The binder covered a surface near the C-terminus of ATP-dependent dethiobiotin synthetase BioD, where helices rich in acidic residues lie beside loops bearing arginines and a tryptophan. All structures here were computed, and each effect on binding was judged from a prediction of the interface rather than measured.

The target sequence: MNKRIVVTGTDTGVGKTVFSAGLAGLLGANYWKPVQAGLEQEIDSECIRRLGGLSSDRIVPELYRLRTPASPHHSAEIDGVRIDTETLGLPDSGERRLVIEGAGGLMVPLTARTLYIDIFERWQLPVVLCARTGLGTINHSLLSIEALRKRQIRILGIAFIGERNAETESAVCEIGRVRWLGRLPWLVPLTNDRLQAAFKDSFVSSDFLNL

The starting minibinder, 72 residues long: GLTDEEYFESFYVNAFVGREAFDEFDFLDHGVDIDEFLEKFEKLKTAAEKRAFAQKIFDEHKDVFREFFDRR

Folding the sequences together gives this model.
Amino acid sequence: MNKRIVVTGTDTGVGKTVFSAGLAGLLGANYWKPVQAGLEQEIDSECIRRLGGLSSDRIVPELYRLRTPASPHHSAEIDGVRIDTETLGLPDSGERRLVIEGAGGLMVPLTARTLYIDIFERWQLPVVLCARTGLGTINHSLLSIEALRKRQIRILGIAFIGERNAETESAVCEIGRVRWLGRLPWLVPLTNDRLQAAFKDSFVSSDFLNL
Amino acid sequence: GLTDEEYFESFYVNAFVGREAFDEFDFLDHGVDIDEFLEKFEKLKTAAEKRAFAQKIFDEHKDVFREFFDRR
Repeated sequence: MNKRIVVTGTDTGVGKTVFSAGLAGLLGANYWKPVQAGLEQEIDSECIRRLGGLSSDRIVPELYRLRTPASPHHSAEIDGVRIDTETLGLPDSGERRLVIEGAGGLMVPLTARTLYIDIFERWQLPVVLCARTGLGTINHSLLSIEALRKRQIRILGIAFIGERNAETESAVCEIGRVRWLGRLPWLVPLTNDRLQAAFKDSFVSSDFLNL
Repeated sequence: GLTDEEYFESFYVNAFVGREAFDEFDFLDHGVDIDEFLEKFEKLKTAAEKRAFAQKIFDEHKDVFREFFDRR
């Protein structure tokens, strides 16, 4: 029963937010980014509303809104905020589906003692792993898969973002024994209509619904 | 060993790689025209259509694809 799905990545900047926007639109889901770092530019929930076409009632408020655009631990330190990892409990919206976006890669620190993957381990929610198709992605993807499996976190599959690289995508999925969910191409311009069309062409909604 | 689902996933992702992913195995001798499959697969537009078609072909020839992937 996949009411709540975590979207994480092999690294920062792999396209998790654009993927989350498309997924939330595809599933009719709510969206939650528990920890937002950086507030001077468009924050991720605003991006989700614009690209995913989500009404404001489908955006779950962040637990932490950190001003400094850095990793969560570093941003919190600069801002003088202590992230209480015990308050990172799942929101009380269990009747609608929920897309939860992480920050950076799996091993991003929230505090000196807690990595985001430790929170994913506590939640035991199914994970979509986002990865680029470019140089280094095989190594980063396989390391990420190993880290998730060591903690017995269910991997729904891997979603690639970028130019087609079928041999690399195949190698990650076969060696890592993970489902290939699809590939989101670079979209220029990046708009709601183009994202909806690309998601419909590139992904199968039942892969995320796994009943 | 792999589950049937894992065999299917290997088949499906290798269909995107193309013909070279299916080299060194005599599919025709086992009753499978892999070239015809790949030609039709490439012409489909959406992921849902591609997956449904791949699933159909896999289910019809499950033992052949299990043997192919086991040899690799």

Residues numbered up to 72 belong to the binder, and those from 164 upward to the target. The binder's first helix lay across target W180 and formed salt bridges with R177 and R179. Its fourth helix met the target between D201 and D207, and its last residue reached E174.

The first mutant, E9N, changed a glutamate in the first helix that rested against target R179 and formed a salt bridge with it. The modelled interface improved, and this became the running best. The asparagine gave up the salt bridge but stayed against R179 and hydrogen-bonded to the backbone of V178 and W180. A short, neutral amide can both donate and accept hydrogen bonds, which probably suited this exposed stretch of backbone.

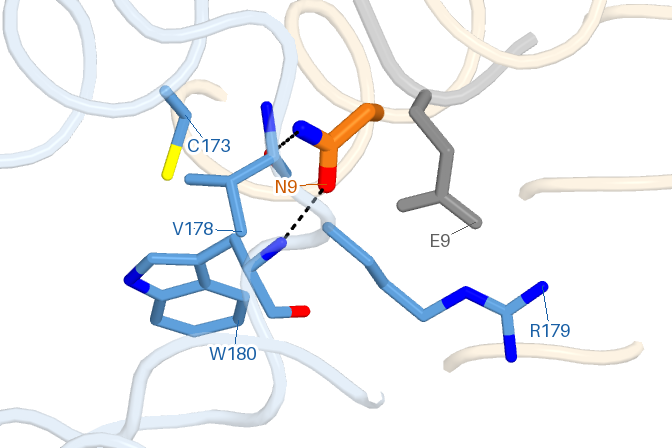
E9N beside target C173, V178, R179 and W180, with the old side chain in gray, the new one in orange and target residues in blue. The close-ups each come from a single predicted structure, whose polar contacts are dashed; the discussion ignores those that don't recur across predictions.

Farther along that helix, F16A replaced a phenylalanine that lay against target W180 and made a backbone hydrogen bond to R164. The mutant ranked far higher, and the edit was kept. Alanine still touched W180, while binder V13 gained contact with E169, and V17 with R164 and E169. The bond to R164 went, as did one from N14 to S170. Removing the bulky ring may have let the neighboring valines settle closer to the target.

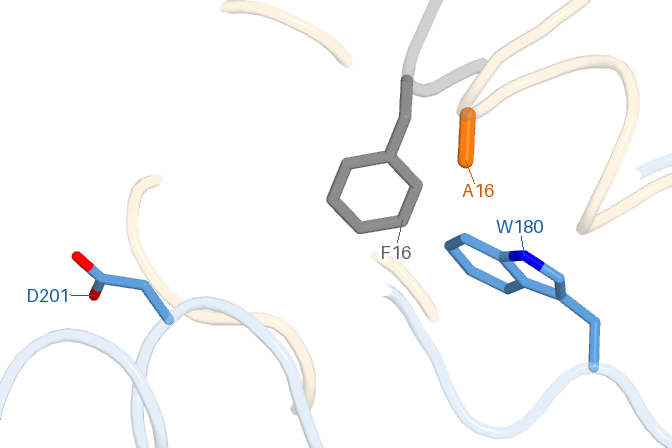
F16A with target W180 and D201.

S10Y put a tyrosine in place of a first-helix serine that leaned on target E174. The ranking was about the same, so the serine stayed. Tyrosine kept the contact and added a hydrogen bond to the backbone of E174. There seemed to be room for a large side chain here, but little to gain from one.

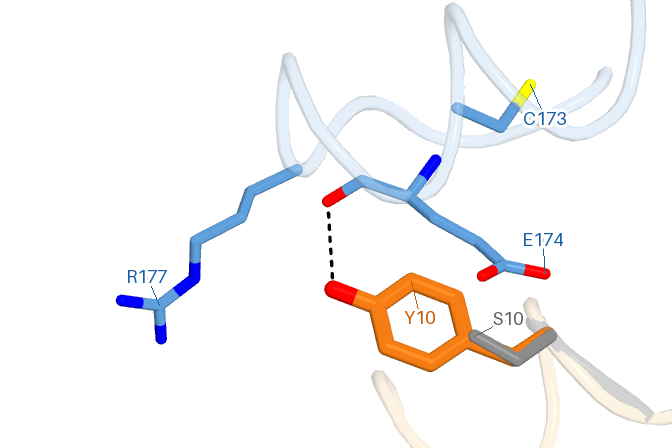
S10Y near target C173, E174 and R177.

In the fourth helix, A47I altered an alanine that sat against target S202 and F203, its backbone hydrogen-bonded to those of K200 and D201. The modelled interface deteriorated sharply, and the edit was dropped. Isoleucine touched D201, F203 and V204, but both backbone bonds disappeared, and V13 and V17 lost some packing. The larger side chain probably disturbed the close fit between the chains.

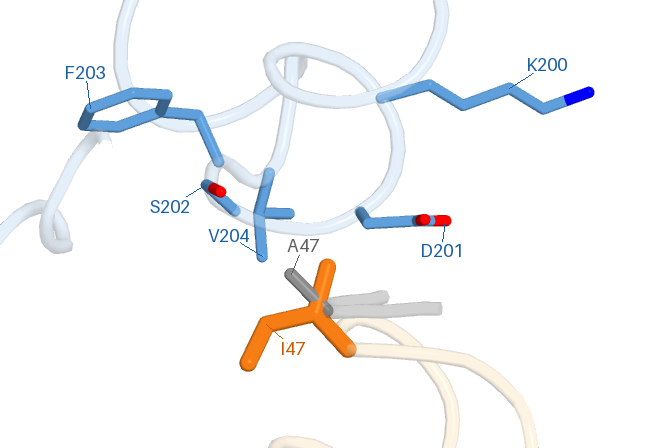
A47I against the target stretch from K200 to V204.

F69D exchanged a phenylalanine late in the fourth helix that only grazed target E174. This mutant ranked lower and was set aside. The aspartate placed a negative charge near E174, and although S10 gained a hydrogen bond to that glutamate, V13, V17 and A47 lost contacts. Repulsion between the acids was a likely cause, though losing the ring may also have affected the binder's own packing.

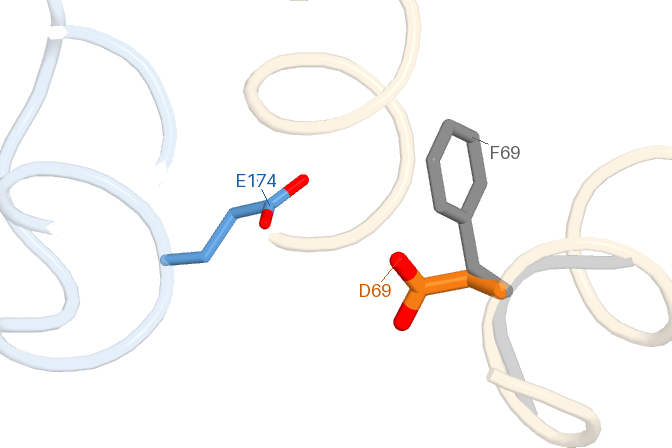
F69D beside target E174.

With N9R, arginine replaced the asparagine that touched target R179 and bonded to the backbone of V178 and W180. It ranked far below the running best, and N9 was retained. The binder could not be placed with confidence, so no new contacts could be trusted. A long, positive side chain plausibly fitted poorly next to R179 and could not reproduce the amide's bonds.

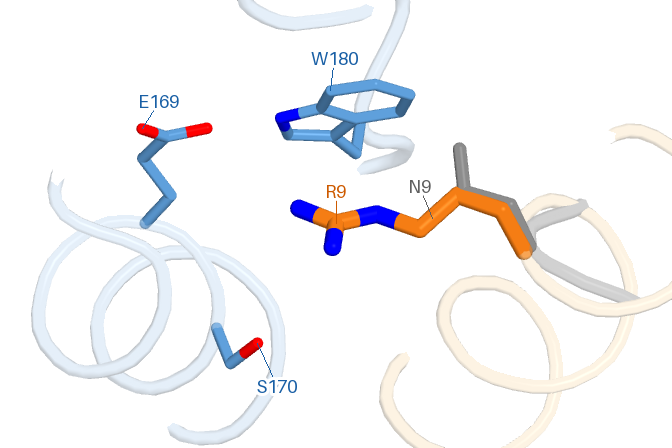
N9R, with the old binder laid onto the new pose and target E169, S170 and W180 drawn.

S10G removed the serine side chain that rested on target E174. The modelled interface deteriorated, leaving the running best unchanged. Glycine hardly reached E174, and A47 lost its backbone bond to K200. Since tyrosine had been tolerated, the position seemed to need a side chain of some kind, either to meet E174 or to steady the helix, which glycine tends to loosen.

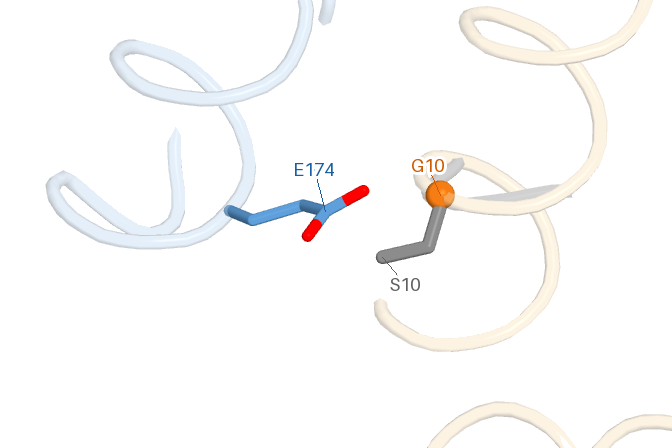
S10G next to target E174.

G18N changed a glycine in the loop after the first helix, where it made only glancing contact with target A166. The mutant ranked higher and became the running best. Asparagine settled against A166, with no other change in contacts. That packing may have helped, but so may simply replacing a flexible glycine with a residue that restrains the loop.

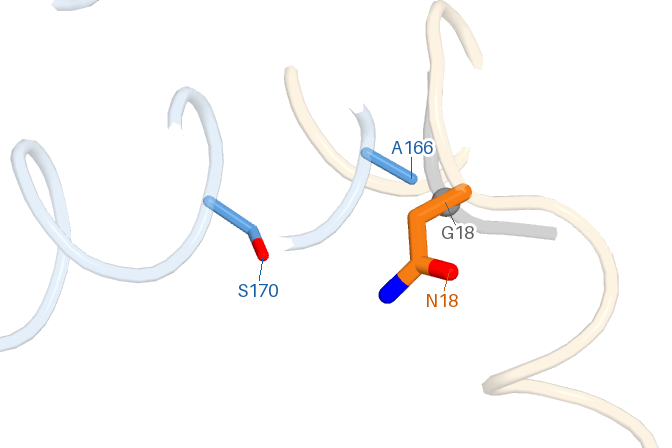
G18N with target A166 and S170.

N9D swapped the amide that bonded to the backbone of target V178 and W180 for an acid of nearly the same shape. The ranking fell steeply, and the edit was discarded. Aspartate lay against R179 and formed a salt bridge with it, but the backbone bonds were gone. A carboxylate cannot donate a hydrogen bond, and both acids tried here suggested that pairing with the backbone mattered more than pairing charges.

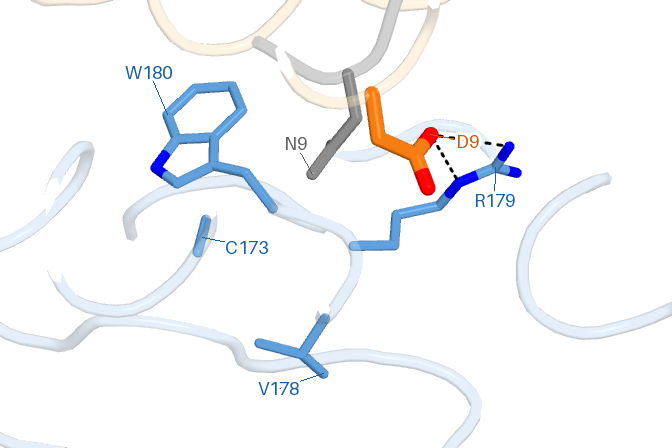
N9D among target C173, V178, R179 and W180.

A47T introduced threonine where alanine touched target S202 and F203 and shared a backbone bond with D201. The modelled interface deteriorated greatly, so alanine remained. Threonine kept that bond and added another to the D201 backbone, but it touched V204 instead of F203, and V17 lost R164. Even a modest branch apparently shifted the fit at a cost that the extra hydrogen bond did not repay.

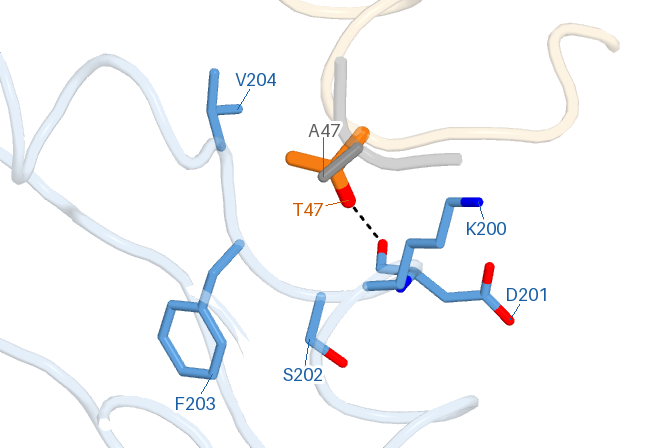
A47T alongside target K200 through V204.

N18S shortened the loop asparagine that lay against target A166. There was no appreciable change in rank, and N18 stayed in the running best. Serine only brushed A166, so packing there was unlikely to explain the advantage of asparagine over glycine. A less flexible loop fitted both results better.

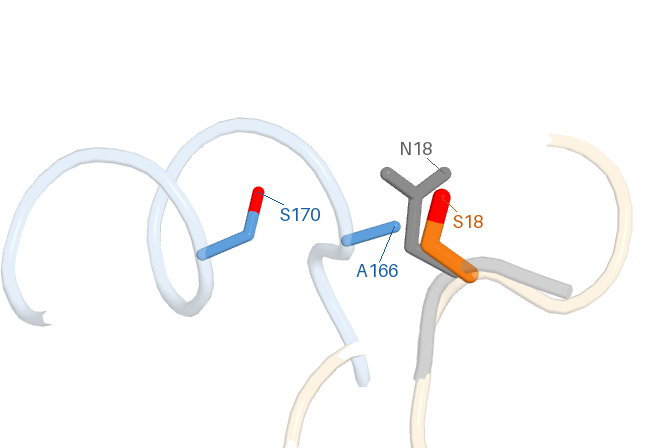
N18S near target A166 and S170.

A47Y placed an aromatic ring at the alanine that nestled against target S202 and F203 and bonded to D201. The mutant ranked lower and was not carried forward. Tyrosine reached W180 and still touched S202, but lost F203 and the backbone bond. Binder N9 also lost its bonds to V178 and W180, suggesting that making room for the ring disturbed the first helix too.

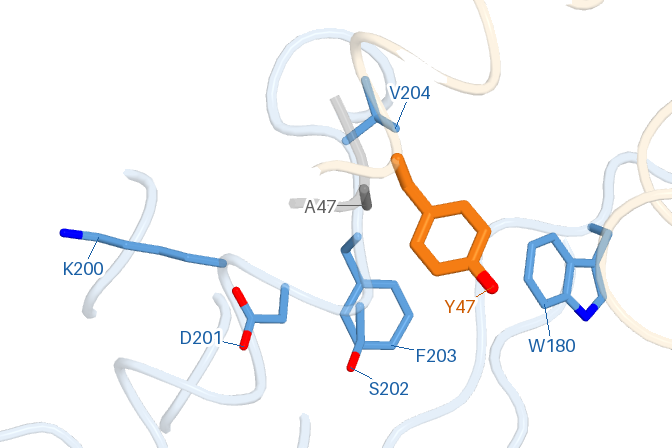
A47Y with target W180 and K200 through V204.

At the binder's C-terminus, R72K replaced the arginine that formed a salt bridge with target E174. The modelled interface held about level, and arginine was retained. Lysine made the same salt bridge, so either positive side chain appeared to serve.

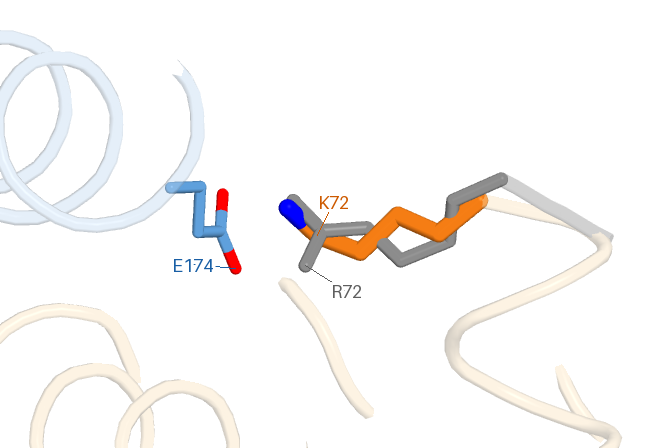
R72K beside target E174.

A16E put glutamate at the first-helix alanine that touched target W180. This mutant ranked far lower, and the alanine was kept. Glutamate still lay against W180, but binder V17 lost its contact with that ring. Together with the result for phenylalanine, this suggested that larger side chains crowded the site, and a charge beside the tryptophan may have added a cost in shedding water.

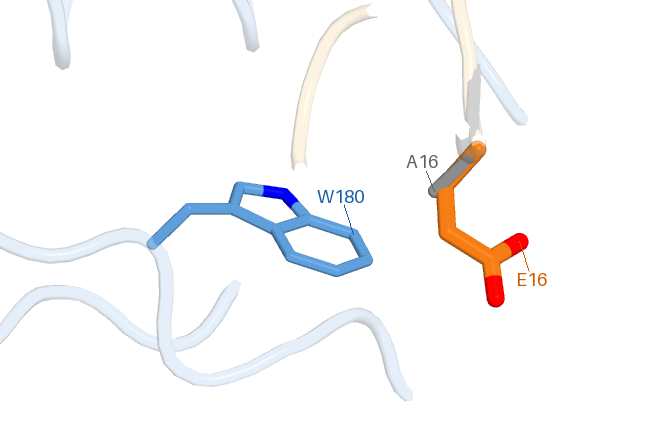
A16E against target W180.

A47F substituted phenylalanine for the alanine that met target D201, S202 and F203. A large deterioration of the modelled interface followed, and the edit was dropped. Like tyrosine, the ring touched W180 and S202 while giving up F203 and the backbone bond to D201, and V17 lost R164. Bulk was again the likely problem, though the contacts did not explain why phenylalanine cost more than tyrosine.

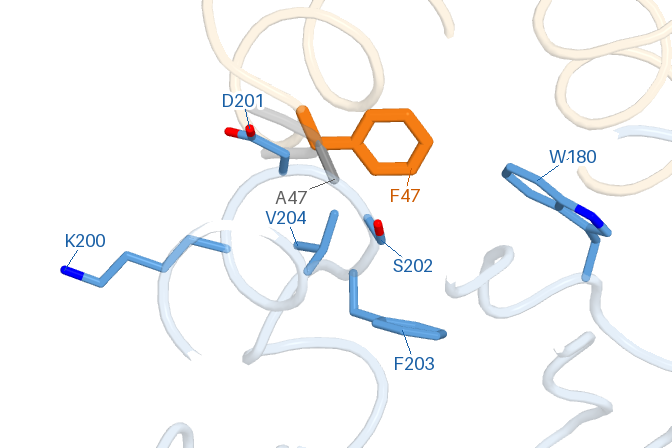
A47F near target W180 and K200 through V204.

V13H changed a first-helix valine that sat among target E169, S170 and W180. It ranked far below the running best and was not kept. Histidine held on to S170 and W180 and hydrogen-bonded to E174, but lost E169, while S10 came off E174 and V17 off R164. The larger, polar ring probably displaced its neighbors where a compact, nonpolar side chain had fitted.

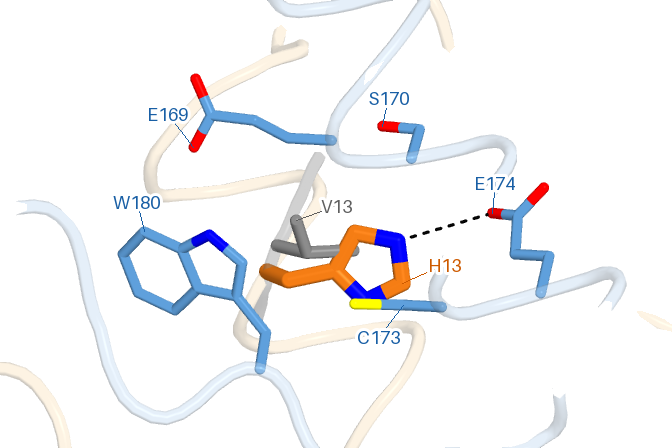
V13H among target E169, S170, C173, E174 and W180.

The best design overall was E9N/F16A/G18N, which ranked far higher than the start and had a confidently predicted interface.

Its sequence: GLTDEEYFNSFYVNAAVNREAFDEFDFLDHGVDIDEFLEKFEKLKTAAEKRAFAQKIFDEHKDVFREFFDRR

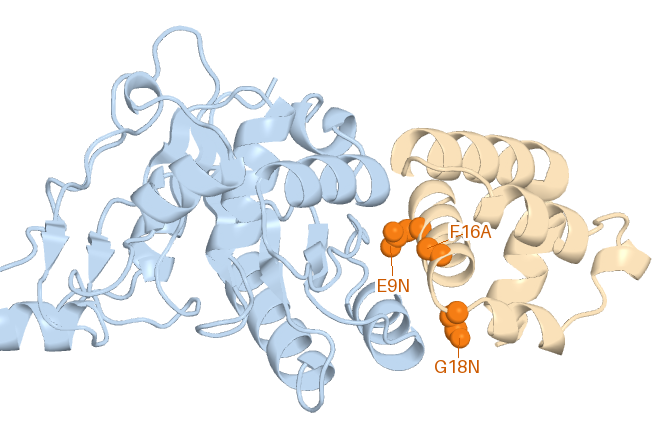
The whole final complex, with the target in pale blue, the binder in pale orange and the side chains that differ from the start as orange spheres.

Against this surface, the predictions favored a close approach to the target's backbone and to W180. They preferred asparagine at binder position 9, bonded to the backbone of V178 and W180, and compact, nonpolar residues around the tryptophan: valine at 13 and alanine at 16, with V17 packed alongside. At 47, next to the target's D201 to F203, alanine outranked every larger residue tried. Binder E5, E6 and R51 supplied salt bridges to R179, R177 and D207, although their importance, like that of Y12 and V17, went untested.

Other positions allowed a choice: serine or tyrosine at 10, asparagine or serine at 18, and arginine or lysine at 72. The predictions disfavored glycine at 10 or 18, a charge of either sign at 9, an acid at 69 facing target E174, and added bulk at 13, 16 or 47, even when that bulk brought a new hydrogen bond.